# Minibinder design against Group 1 truncated hemoglobin

A phenylalanine on a helix of Group 1 truncated hemoglobin lay at the heart of the target site, which also included small nonpolar side chains, an aspartate and a loop containing two prolines.

Target sequence: MSNMNEAKSLYDRLGGIYGIAGAVDDLVDRLYTNENANKNPAVRHFHEQGGEAGFKFLVTAWSVQETGGPKIYPGRDMRESHAHLKVDHDEFDNVYTAIKQTLFQVGVPKQERDEFMAIIESYRSMVVAPENQAA

Starting binder, 63 residues: QSFYDEILEQLNGNWKELLLMMDEIYELKQNGENYEEVVQEIARLFAGKGFTKEAIKKIVESI

Backbone model:
């Protein structure tokens, strides 16, 4: 039992595993058919091979862990998992926007949206390929 | 990666059930339960959900 002065984690404020899984379910469905995301040939190829359940699993486990929930993410870090995609800043921005829109549409309050998007932004330097880092 | 992909195939793509199992495993380990206790409790809690005993053991070993 927490006392009244203990701040709830972002994980708890997002609704724990159930809330985060619901948002990720929606997000990944959007990304698999998103024209801007699929402009990257490597991303499009990945989506065309299927694997939605595995991707939803990994994104949800990552989000659970990054927001202060159970440490259950079994995948590679963000640099390793994105190295082959050669992501640029515009591509990162497109996914960033899709995440933000999903959180808004599923009803995540502004404060929690802003906090989650700050976490996403903090990973920009790991996700954007080294050759694309120059502004 | 192929390990979790194989498990998801066994579950007919039920990725939410896999997450719930991993959450429960994490909690049991945090409570100090040993490998055998965790495997037995998980097998009981997720009976009939499509997990094999071998898959459960591997998942418990993975986190």

That phenylalanine was the target's Phe57. The starting binder met the site mainly through its second helix, with Tyr4 contributing from its first. All structures and effects described here came from computation, and none was measured in the laboratory. Each candidate made one or two replacements in the template, meaning the best binder up to that point.

1. W15N replaced a binder tryptophan that lay across the target's Ala21, Asp25, Ala53, Lys56, Phe57 and Thr60. It was predicted to be severely damaging. Asn15 kept only the Phe57 contact, and the binder's Lys16 lost its salt bridge to the target's Asp25. Asparagine was probably too small to cover this broad patch.

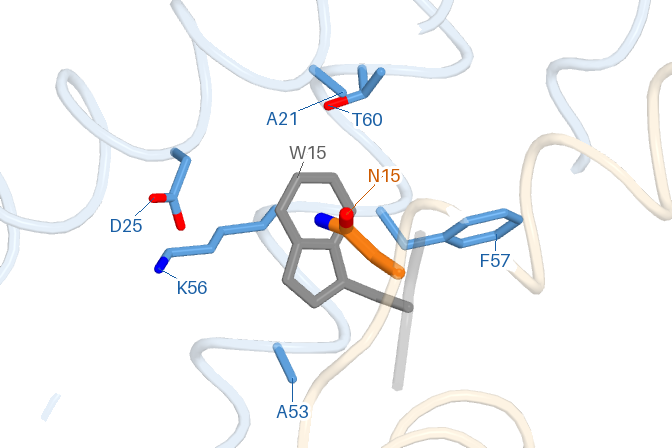
W15N beside target Ala21, Asp25 and Phe57, with the old side chain gray, the new one orange and target residues blue. Here and below, any dashes link polar atoms that lie close in one sampled model; some don't hold up in repeat predictions, and the text doesn't count them.

2. L8W and K16Y changed a leucine that grazed the target's Ala53, Gly54 and Phe57, and the lysine paired with its Asp25. The candidate was predicted to bind worse. Trp8 rested on target Ala53 and Gly54, and Tyr16 on target Ala21, while the binder's Tyr4 left Phe57. Losing the salt bridge may have contributed, although neither replacement was tested alone.

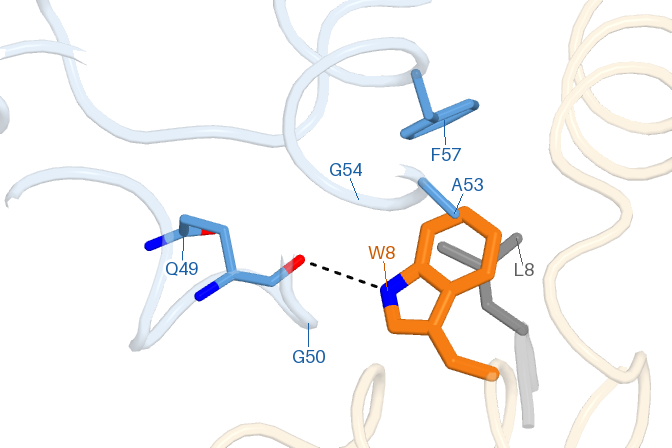
L8W with target Ala53, Gly54 and Phe57.

3. M22I altered a second-helix methionine lying against the target's Phe57 and Ile72. The predicted effect was strongly negative. Ile22 reached both partners, but the binder's Tyr26 lost touch with target Lys71. That small difference hardly explained the result; perhaps a β-branched side chain fitted less well than flexible methionine.

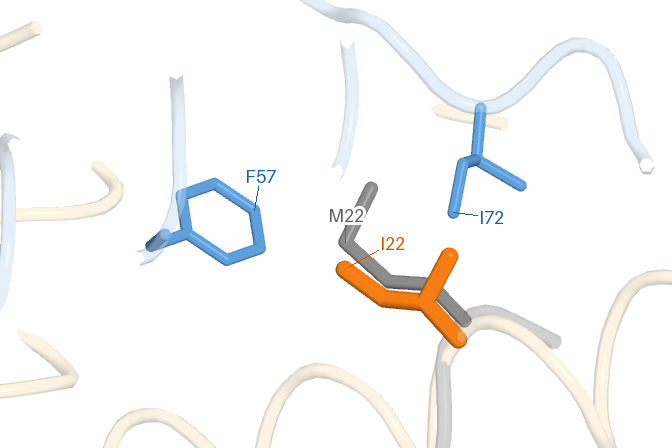
M22I with target Phe57 and Ile72.

4. Q1E put an acidic side chain at the binder's N-terminus, where glutamine had no lasting contact with the target. It was predicted to be tolerated, with little change, and was not adopted. Glu1 found no steady partner either, which probably accounted for the neutral result.

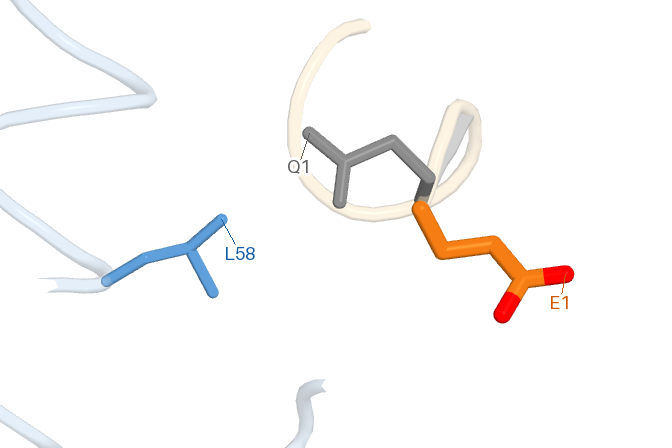
Q1E with target Leu58.

5. L19H exchanged a leucine seated on the target's Phe57, Thr60 and Ala61 for histidine. This was expected to reduce affinity greatly. The binder could no longer be placed reliably, so no new contacts could be assigned. A polar ring plausibly suited this largely nonpolar spot poorly in both shape and chemistry.

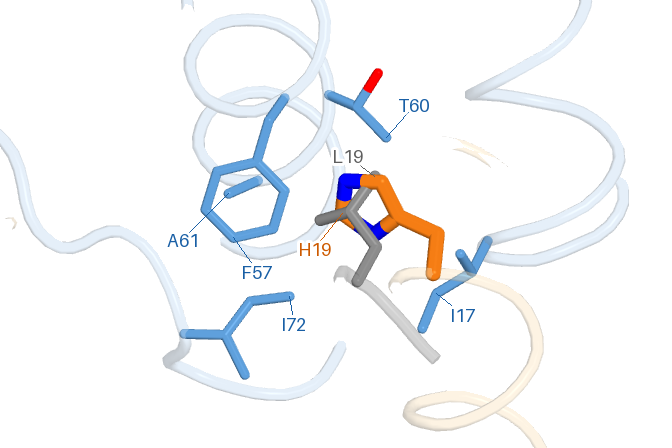
L19H with target Phe57, Thr60 and Ala61.

6. L20A shortened a second-helix leucine that leaned on the target's Tyr18. The replacement was predicted to be advantageous, and this candidate became the template. Ala20 still touched Tyr18, so the contacts offered no clear explanation. Alanine favors helices, and its methyl group may also have sat more easily against the ring.

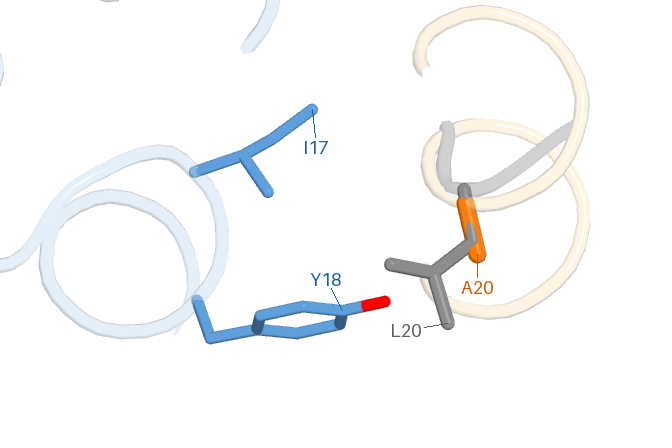
L20A with target Ile17 and Tyr18.

7. L18V and L19F changed adjacent binder leucines. Both touched the target's Phe57, and in this template Leu19 also met its Ile17, Thr60 and Ala61. Together the replacements were predicted to diminish binding sharply. No dependable model of the complex emerged. Phenylalanine may have crowded the interface, or valine may have weakened the helix, but their effects could not be separated.

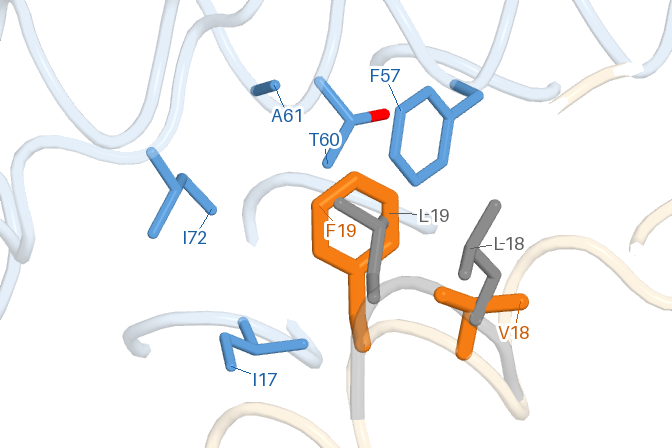
L18V and L19F with target Ile17, Phe57, Thr60 and Ala61.

8. D5F and W15Y replaced a first-helix aspartate with no steady partner and the tryptophan spanning the target's Ala21, Asp25, Ala53, Lys56, Phe57 and Thr60. The pair was expected to enhance affinity, and both joined L20A in the template. Phe5 covered target Gln49, Gly50, Gly54 and Leu58. Tyr15 lay against target Ala21, Lys56 and Phe57, and formed hydrogen bonds with Asp25 and the Ala21 backbone. Elsewhere, binder Leu8 settled onto Phe57 and binder Ala20 parted from target Tyr18. The benefit could have come from the added nonpolar coverage, the hydrogen bonds or both.

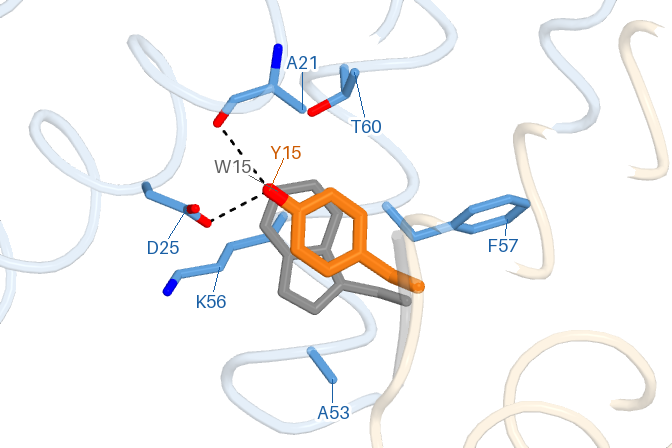
W15Y with target Ala21, Asp25, Lys56 and Phe57.

9. G13N and K16T altered a loop glycine that brushed the target's Ala53 and the lysine that touched its Ala21 and paired with its Asp25. This candidate was predicted to bind much worse. Asn13 rested on Ala53, but Thr16 only skimmed target Tyr18 and Ala21. The salt bridge and both hydrogen bonds from the binder's Tyr15 disappeared, suggesting that the polar network around Asp25 had come apart.

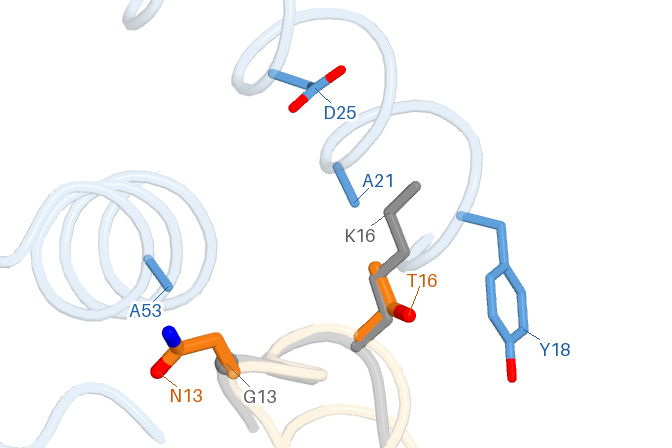
G13N and K16T with target Tyr18, Ala21, Asp25 and Ala53.

10. K16T and E27I combined the same replacement of the lysine at target Ala21 and Asp25 with one at a glutamate lacking steady target contact. The predicted effect was negative. Thr16 touched the target's Tyr18, and Ile27 found no partner. The missing salt bridge was a likely cause, though this pair alone could not establish that.

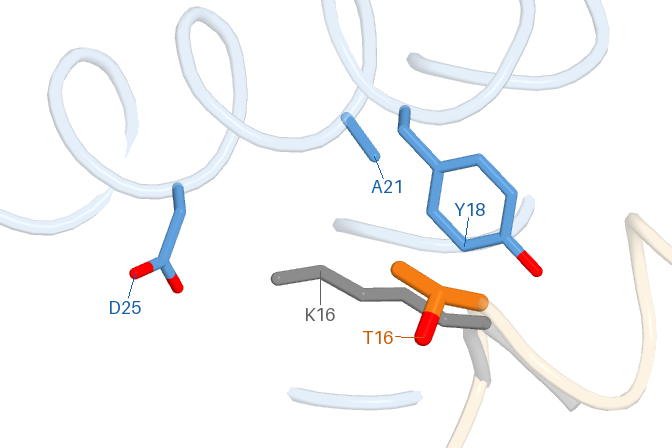
K16T with target Tyr18, Ala21 and Asp25.

11. E6K reversed a first-helix charge that had no regular target partner, while L19V shortened the leucine on the target's Ile17, Phe57, Thr60 and Ala61. The combination was predicted to be highly damaging. Val19 kept the other partners but missed Ala61, and Lys6 remained unengaged. Binder Asp23 gained a hydrogen bond to target Tyr11, while binder Tyr26 lost target Ile72. Valine may have underfilled the space, although a charge effect could not be excluded.

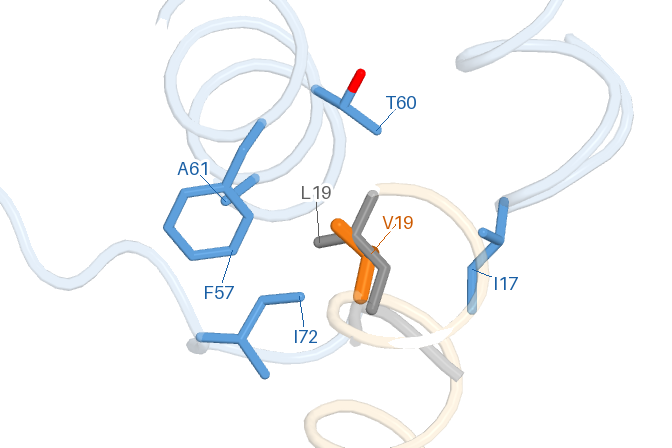
L19V with target Ile17, Phe57, Thr60 and Ala61.

12. F5T removed the ring covering the target's Gln49, Gly50, Gly54 and Leu58, and L19F enlarged the leucine beside its Ile17, Phe57, Thr60 and Ala61. These replacements were expected to reduce affinity steeply. The binder's position became uncertain, as in the earlier candidate containing Phe19. This hinted that a ring fitted poorly there, but losing Phe5 could also have mattered.

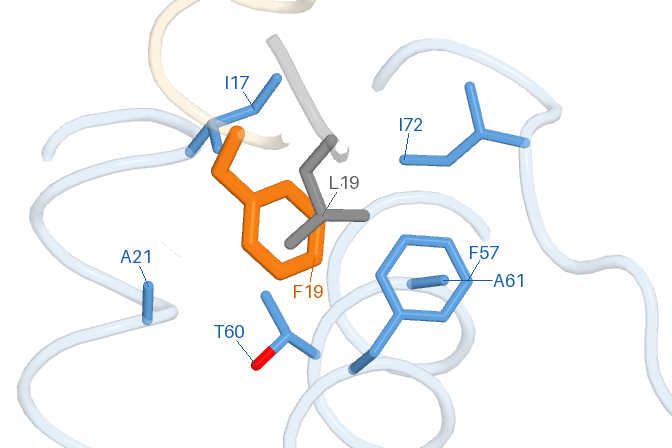
L19F with target Ile17, Phe57, Thr60 and Ala61.

13. G13N and L19V changed the glycine near the target's Ala53 and the leucine on its Ile17, Phe57, Thr60 and Ala61. Far worse binding was predicted. Asn13 met Ala53 and binder Asp23 reached target Pro70, yet Val19 again fell short of Ala61. Two large losses with different accompanying replacements pointed toward valine as a cause, without isolating it.

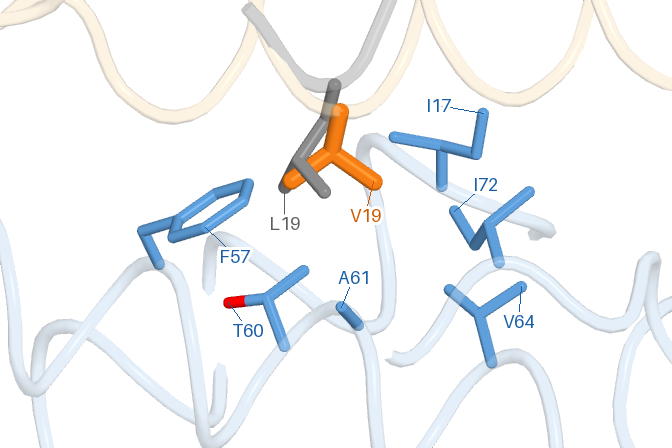
L19V with target Ile17, Phe57, Ala61 and Val64.

14. D23A trimmed an aspartate resting on the target's Ile17, and E36D shortened a third-helix glutamate with no stable target contact. The predicted effect was about neutral, so the template stayed unchanged. Ala23 touched target Ile17 and Pro70, and Asp36 stayed unengaged. Binder Lys16 gained target Tyr18, while binder Tyr26 lost target Ile72. The carboxylate at position 23 therefore appeared dispensable.

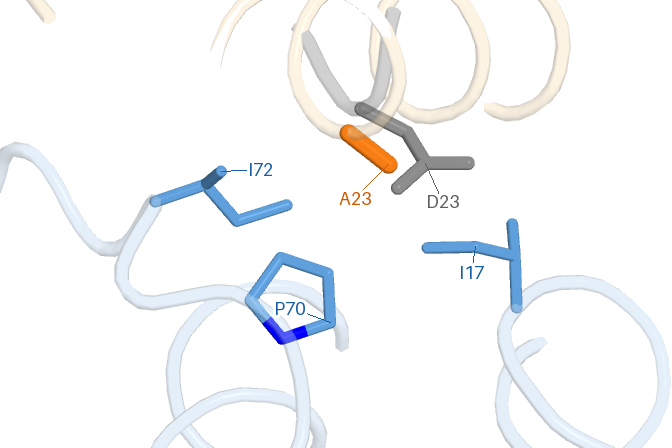
D23A with target Ile17, Pro70 and Ile72.

15. Q1Y replaced a glutamine in marginal contact with the target's Arg76, and Y26F took the hydroxyl off a tyrosine lying along its Pro70, Lys71 and Ile72. The pair was predicted to diminish binding. Tyr1 reached target Pro74 and Gly75, and Phe26 kept the same loop partners. These contacts did not account for the decline, and either replacement could have been responsible.

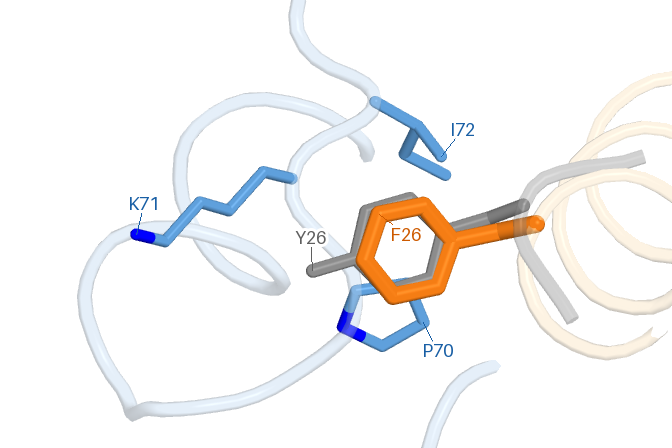
Y26F with target Pro70, Lys71 and Ile72.

16. K16T, on its own, replaced the lysine that lay on the target's Ala21 and bridged to its Asp25. It was expected to reduce affinity. Thr16 touched target Tyr18 instead, probably a poor exchange for the charge pair. The loss resembled that of candidate 10, suggesting that E27I had mattered little, whereas G13N seemed to have deepened the loss in candidate 9.

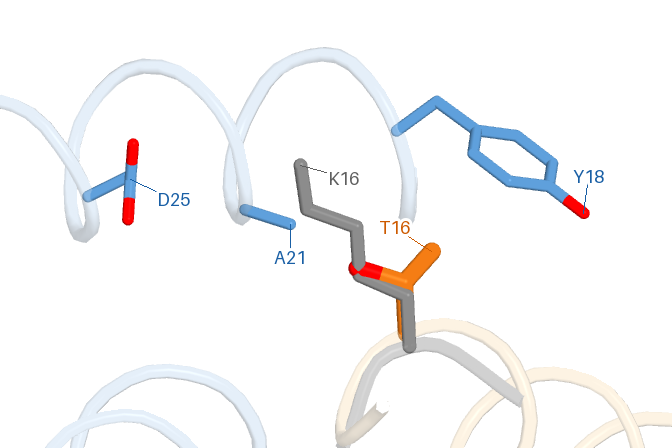
K16T with target Tyr18, Ala21 and Asp25.

The best design overall was candidate 8, which carried D5F, W15Y and L20A. It was predicted to bind far better than the starting binder, and its interface was modelled with confidence.

Final sequence: QSFYFEILEQLNGNYKELLAMMDEIYELKQNGENYEEVVQEIARLFAGKGFTKEAIKKIVESI

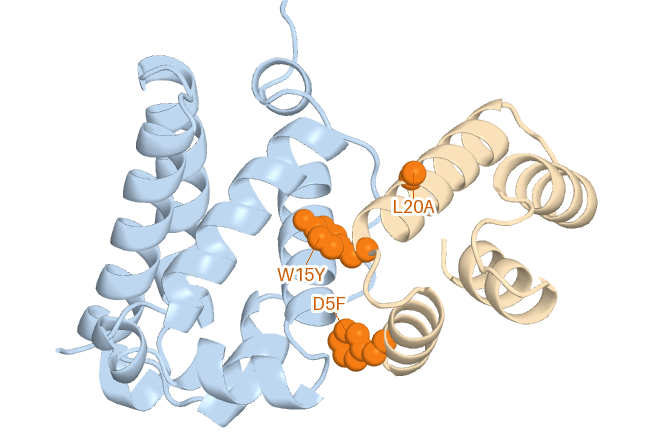
The whole final complex, with the target pale blue, the binder pale orange and side chains that differ from the start as orange spheres.

The predictions favored a binder that surrounded the target's Phe57 with aromatic and aliphatic side chains, here Tyr4, Leu8, Tyr15, Leu18, Leu19 and Met22. Shape seemed to matter as much as hydrophobicity. Leucine was preferred at binder position 19, where it reached target Ala61, and every candidate with histidine, phenylalanine or valine there was predicted to bind far worse. Position 22 strongly favored methionine over isoleucine.

Near the target's Asp25, the predictions favored an aromatic residue at binder position 15 and a salt-bridging lysine at 16. Asparagine at 15 and threonine at 16 were choices to avoid. The best combination paired a hydrogen-bonding Tyr15 with Phe5, whose ring covered the target's Gly50 and Gly54. At the edges, alanine was preferred to leucine at binder position 20, position 23 appeared to accept aspartate or alanine, and Tyr26 remained the best-supported choice against the target's loop from Pro70 to Ile72.